A phenylalanine on a loop stands out at this site on the IrrE N-terminal-like domain-containing protein from Romboutsia, alongside strands rich in hydrophobic side chains. The binder is an 87-residue miniprotein. All structures and binding effects here are computed, not measured.

Target sequence: MPRSASSIRHIVRNLKLEYEGCSLEDIIRDRKIILLYTDDLEVDGAYGKFDIHFGNCVSISKQFIFINSKLDYYKRIYVLAHELGHAILHPDVNTIDQNYKPVIADCKIEMQAEIFASEFLLDDDSTLEYINLGVTNINQAKEQCVPVKYVDLKRKNLVYANFKIAF

Starting binder: GPFENEPPIPIIRNGPFIVYLSATGNVRVKGASQELYDEVRKIEGIEELEFDEKKKVVTFKIKSEEYLQEVLENLDEIMREIIRRNQ

Predicted structure:
Amino acid sequence: MPRSASSIRHIVRNLKLEYEGCSLEDIIRDRKIILLYTDDLEVDGAYGKFDIHFGNCVSISKQFIFINSKLDYYKRIYVLAHELGHAILHPDVNTIDQNYKPVIADCKIEMQAEIFASEFLLDDDSTLEYINLGVTNINQAKEQCVPVKYVDLKRKNLVYANFKIAF
Amino acid sequence: GPFENEPPIPIIRNGPFIVYLSATGNVRVKGASQELYDEVRKIEGIEELEFDEKKKVVTFKIKSEEYLQEVLENLDEIMREIIRRNQ
């Protein structure tokens, strides 16, 4: 399981190369993750892996992403990215149980999903260009239609990586 | 029925529809109508389809794991279409 921002950046970079031009929904479908939109979700999104037994066959584990159906377009996108982060980084850690109730996830697990989302939604090249032009985190966030926390994470992890490489 | 000894998991709540999936691949849709039944019967990969008109419940079984994702996606699309048409 990846534990560092550097490891997560590498995973996301490879994912974006594999799925160039695909939407988050396309990636989720291709990875055989079941995406469900529902009104009764107490949180914005959730991830779970559950066993299903078809007839006399052995049980199979299926990954599910649940999204609150009432989210606006942009919020839906970054919530999807966050839940995909759980599916890829922490496939065995559920944030919802079989009774559709939220399960409190470790704060480190949640932070890793946030880093995943920031790296997926924001590009290195464009972020470096914003930095070089002196564009604030808030203004980049407005331009790219993401919460400023994702720009904060992206810039922190991108700048750290570049300084380590240079030295 | 297939839900008597297993707690269902409500997978979708959308307007009048509440969808449950059992751990054995059985689906129950509460809030169903003849309109829902007529569209659901067209979905490939289901069997044992029933409609209890009095209780407004459609039930069916997903044939196998390979149909699970497509069946659930098609059901969701059908429900959204019906909701849109009846607004």

Each trial mutates the parent, meaning the best binder so far.

## Trial 1

What do I11L in strand 1, A23P in a loop and G25A in strand 3 do?

Prediction: Binding is improved, and all three carry forward. L11 keeps its backbone hydrogen bond to target Y100 and now also packs against it. A25 brings a methyl group to the target's loop phenylalanine, F54, while P23 preserves a backbone bond with target H53. Added packing may explain the shared gain.

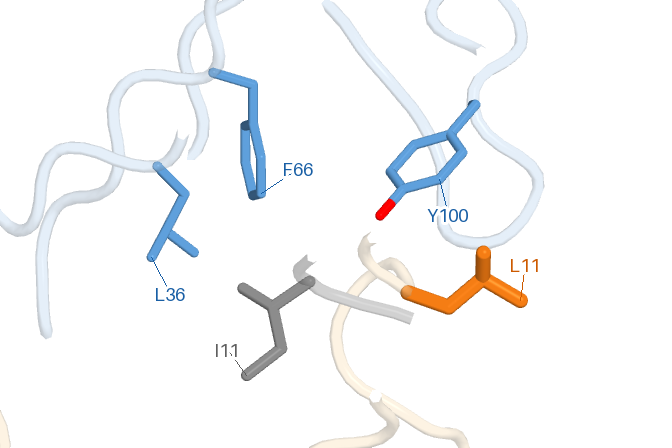
I11L near target L36, F66 and Y100, with the old side chain gray, the new orange and target residues blue. Each close-up shows one of several predicted models, with close polar atoms joined by dashes; the text counts only contacts that most of the models share.

## Trial 2

How does the parent respond to L21I in strand 2, I62W in strand 5 and Q69F in helix 2?

Prediction: Affinity is far lower. The original residues rest against target F64, F54 and I34, respectively. Larger rings might crowd this surface, but the variant cannot be placed reliably enough to tell.

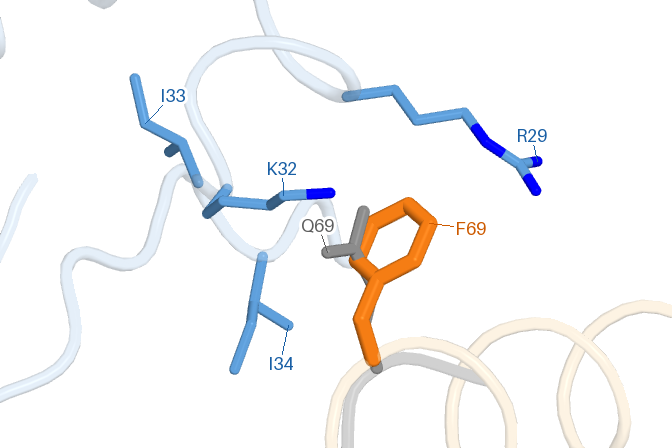
Q69F near target R29, K32, I33 and I34.

## Trial 3

What follows from L68A and Q69K in helix 2?

Prediction: This is expected to be a much weaker binder. Alanine retains target F54 but loses leucine's reach to I34, I52 and K62. K69 adds contacts with target R29 and I33, while binder E73 loses its salt bridge to R29. Lost packing and neighboring positive charges may both contribute.

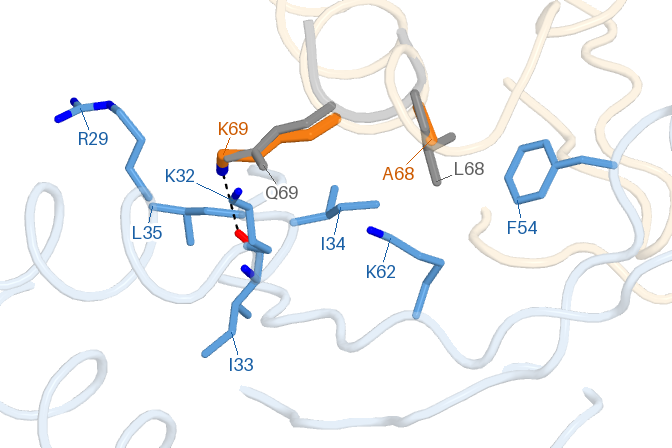
Q69K and L68A near target R29, I34, F54 and K62.

## Trial 4

How do the loop mutations P7L and P23V fare?

Prediction: Binding is reduced. Position 7 still only grazes target Q98, and position 23 keeps its backbone bond with target H53, so the contacts leave the loss unexplained.

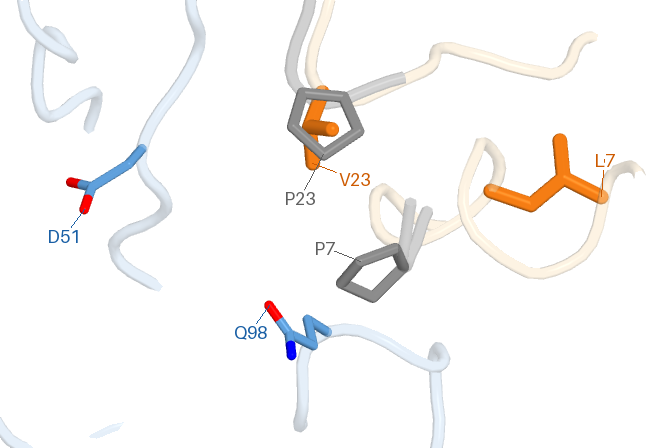
P23V and P7L with target D51 and Q98.

## Trial 5

What happens with P8Q in a loop and R13H in strand 1?

Prediction: The pair is expected to reduce affinity. Histidine keeps the backbone bonds to target T38 and D39, but replaces arginine's salt bridge to D40 with a hydrogen bond, possibly a poorer match for that acid. Position 8 remains peripheral.

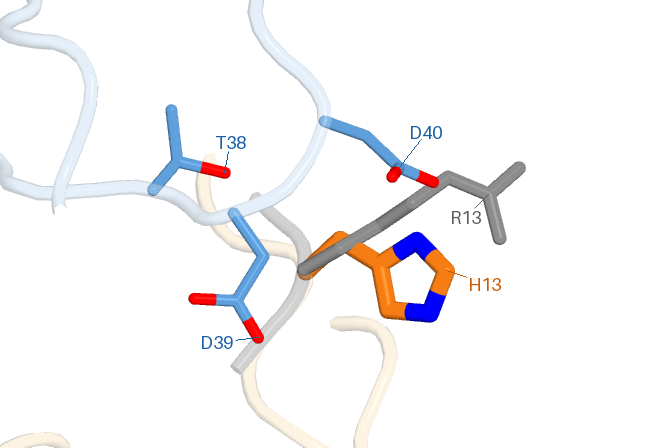
R13H near target T38, D39 and D40.

## Trial 6

What does the loop mutation P10L do alone?

Prediction: Affinity is lower. Leucine trades target Y100 for F64, while binder I9 and L21 lose their contacts with F64. It may displace its neighbors from an already occupied patch.

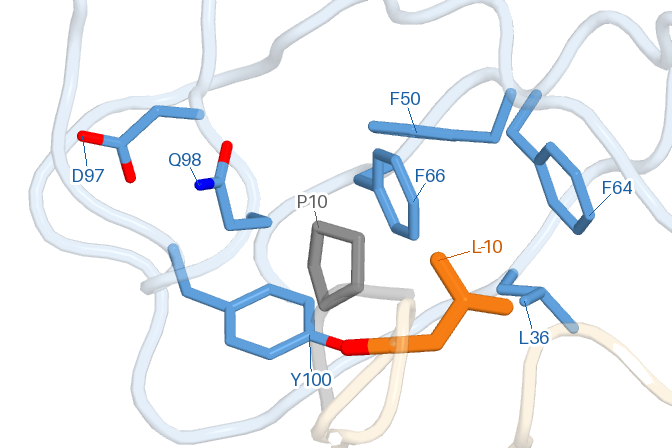
P10L near target F50, F64, F66 and Y100.

## Trial 7

How do I12M and N14I in strand 1 combine with E73Q in helix 2?

Prediction: Binding is essentially unchanged, and the parent stays. Methionine covers target L36 and T38 as isoleucine does, and position 14 remains marginal. Q73 swaps a salt bridge with target R29 for a hydrogen bond, suggesting that this charge is dispensable.

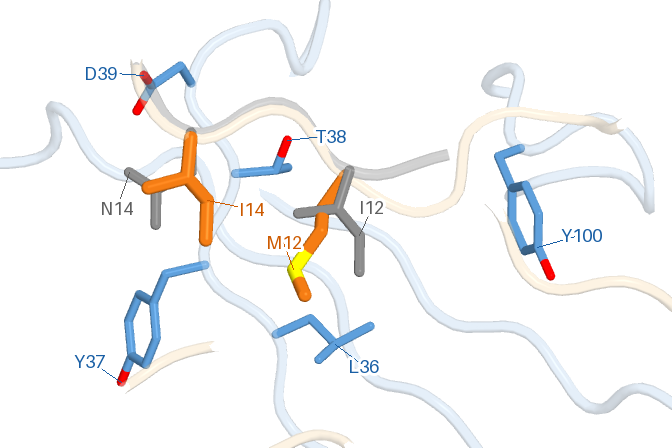
I12M and N14I near target L36, Y37, T38 and D39.

## Trial 8

What is the effect of L68A by itself?

Prediction: Binding is reduced. The shorter side chain again gives up target I34, I52 and K62, probably leaving them less well covered. The loss is smaller than in trial 3, implying that Q69K adds a cost there.

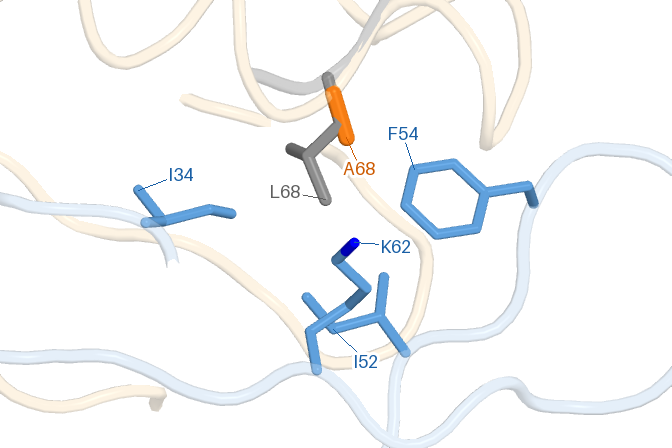
L68A near target I34, I52, F54 and K62.

## Trial 9

What comes of A25Y in strand 3 with Q69W and R80L in helix 2?

Prediction: They are expected to reduce affinity sharply. In the parent, A25 meets target F54, Q69 meets target I34, and R80 skims target Y37. The variant's placement is uncertain, so crowding by the new rings is only a guess.

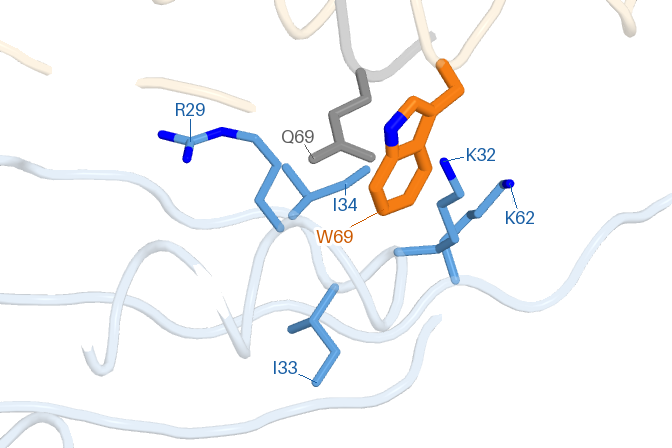
Q69W near target R29, K32, I34 and K62.

## Trial 10

What happens when D76N turns an acid into an amide in helix 2?

Prediction: Affinity is higher, and D76N joins the parent. Aspartate has no consistent partner, whereas asparagine lies against target L36 and hydrogen bonds to the Y37 backbone, as binder N14 now does too. An amide can donate a hydrogen bond and is easier to bury than a charge, which likely suits this strand.

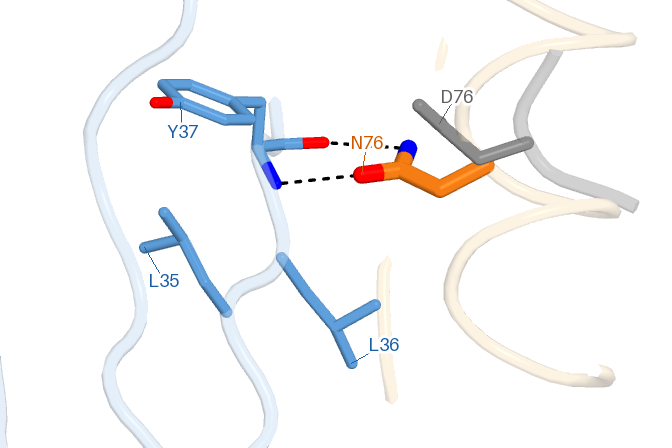
D76N near target L35, L36 and Y37.

## Trial 11

How do the strand mutations L11Q and L21K fare?

Prediction: Binding is greatly reduced. The binder shifts, and position 11 leaves target L36, F66 and Y100 for target D72. Position 21 makes little contact before or after. Polar side chains probably suit this hydrophobic patch poorly.

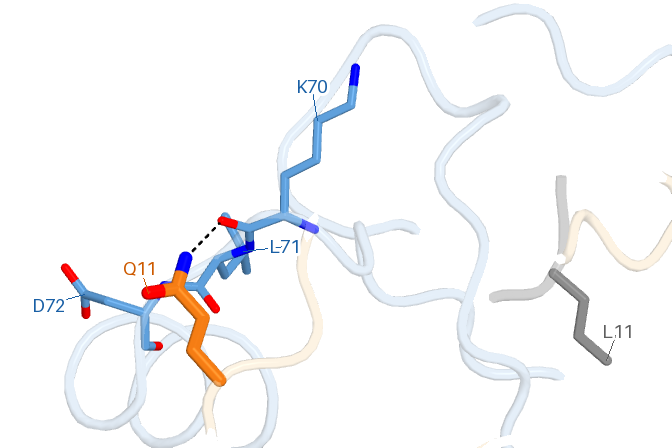
L11Q near target K70, L71 and D72, with the old binder laid onto the new pose.

## Trial 12

What do L11V and N14D in strand 1 do alongside L68A?

Prediction: A weaker binder is expected. Valine keeps the backbone bond to target Y100 but loses L36 and F66, and A68 sheds packing as before. D14 forfeits the bond to target Y37 and sits near the like charge of target D39. Any of these could contribute.

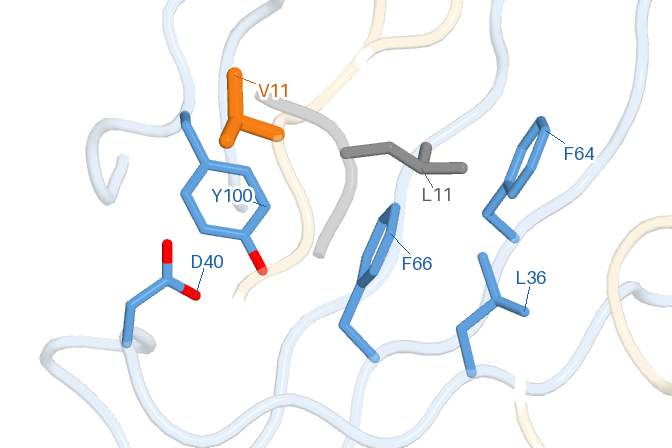
L11V near target L36, F66 and Y100.

## Trial 13

What if N14D comes with L72I in helix 2?

Prediction: Affinity is much lower. D14 again loses target Y37 and approaches D39, while I72 keeps target I34 but exchanges F64 for L36. Repulsion fits both N14D trials, though neither isolates it.

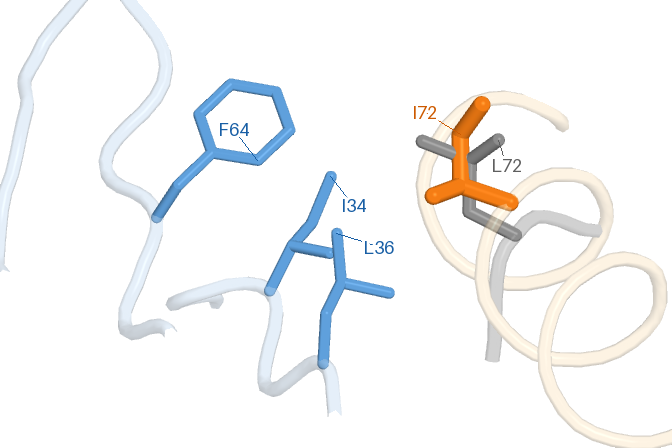
L72I near target I34, L36 and F64.

## Trial 14

How does L68A combine with E73M in helix 2?

Prediction: The pair is predicted to boost binding, and both carry forward. M73 gives up glutamate's polar bonds to target R29 and L35 to lie against I34 and L35. A68 retains only target F54, while salt bridges form from binder R13 and E65 to target D40 and K62, respectively. Since L68A alone sets back an earlier parent, methionine is the likelier source of the gain, though it is untested alone.

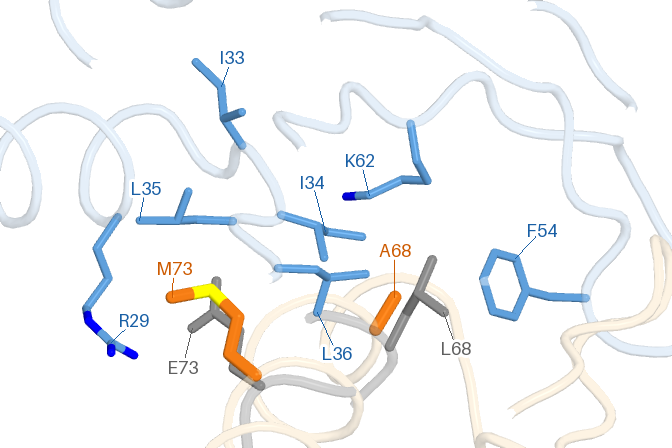
E73M and L68A near target R29, I34, L35 and F54.

## Trial 15

What follows from R13N in strand 1 and M73F in helix 2?

Prediction: They are predicted to diminish binding greatly. N13 hydrogen bonds to target D40 but loses the salt bridge and the backbone pairing with D39. F73 loses methionine's packing on target I34 and L35, perhaps because a rigid ring adapts less readily.

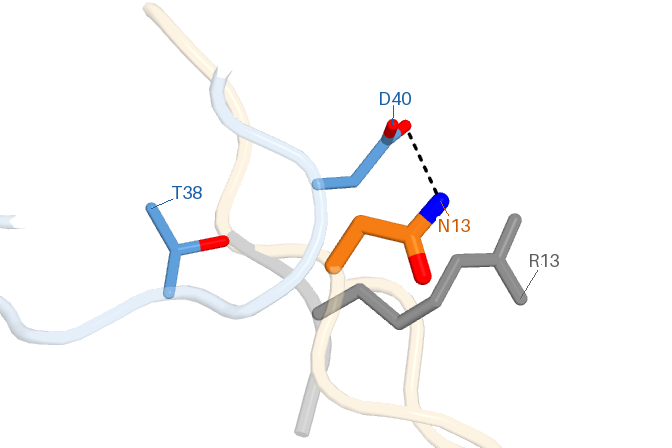
R13N near target T38 and D40.

## Trial 16

What does R13Y do alone?

Prediction: Affinity is about the same, so R13 stays. Tyrosine loses the salt bridge to target D40, but rests against D39 and preserves the backbone bonds to T38 and D39. Charge appears optional here, with the new packing perhaps compensating.

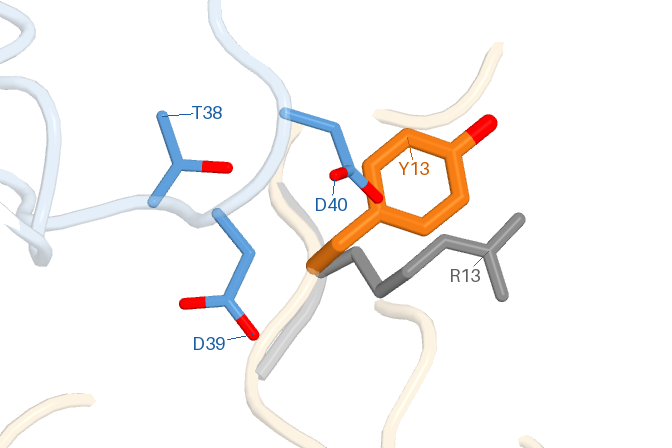
R13Y near target T38, D39 and D40.

## Trial 17

How do I12S in strand 1 and Q69Y in helix 2 fare?

Prediction: This is expected to be a far weaker binder. Small, polar serine loses isoleucine's packing against target L36, T38 and F66. Y69 keeps most of glutamine's contacts but drops the bond to the target I33 backbone. Either change could be responsible.

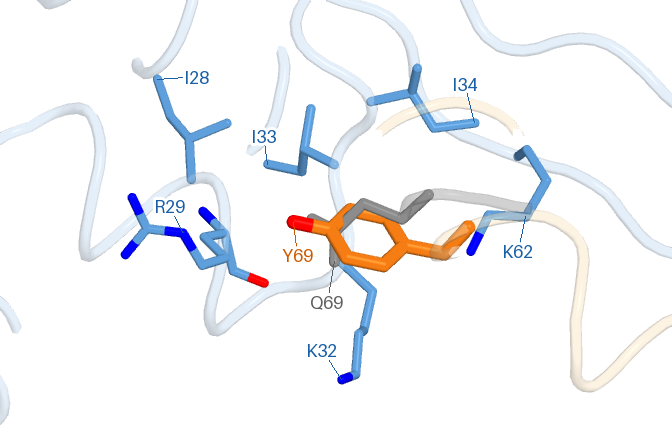
Q69Y near target R29, K32, I33 and I34.

## Trial 18

What happens with P23V in the loop and A68Y in helix 2?

Prediction: Binding is roughly unchanged, and neither is kept. V23 maintains the backbone bond with target H53, and Y68 extends beyond target F54 to I34, I52, K62 and F64. Binder L11, however, loses target L36 and F66, which may offset that packing.

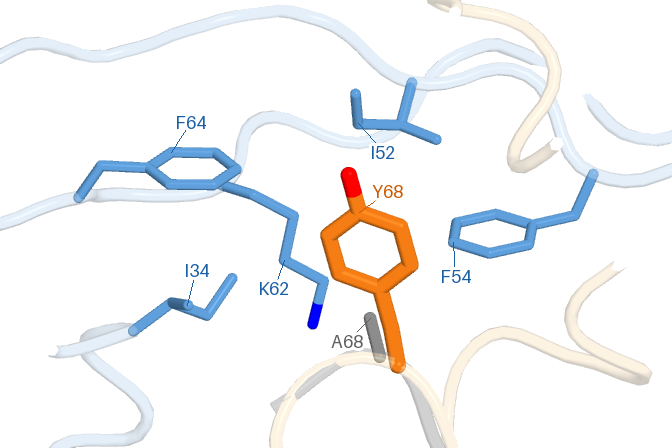
A68Y near target I34, I52, F54, K62 and F64.

## The final design

The best design comes from trial 14 and carries I11L, A23P, G25A, L68A, E73M and D76N. Its predicted binding is greatly improved over the start.

Final binder: GPFENEPPIPLIRNGPFIVYLSPTANVRVKGASQELYDEVRKIEGIEELEFDEKKKVVTFKIKSEEYAQEVLMNLNEIMREIIRRNQ

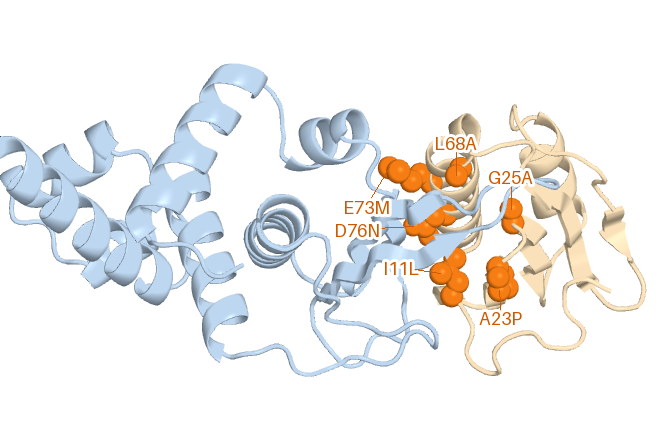
The whole final complex, with the target pale blue, the binder pale orange and mutated side chains as orange spheres.

## What this target wants

The predictions favor a binder strand with leucine at 11 and isoleucine or methionine at 12, covering the hydrophobic patch around target L36. Position 13, as arginine or tyrosine, bonds through its backbone to target T38 and D39. Asparagines at 14 and 76 engage the target Y37 backbone, and alanine at 25 meets target F54.

Along helix 2, they favor glutamine at 69 for bonds to the target backbone, with leucine at 72 and methionine at 73 against target I34. The preferred size at 68 seems to depend on the accompanying mutations.

They argue against acids at 14 or 76, leucine in place of binder P10, polar residues at 11 or 12, and aromatics or lysine at 69. Most of these warnings come from combined mutations, so those for positions 10 and 76 are the firmest.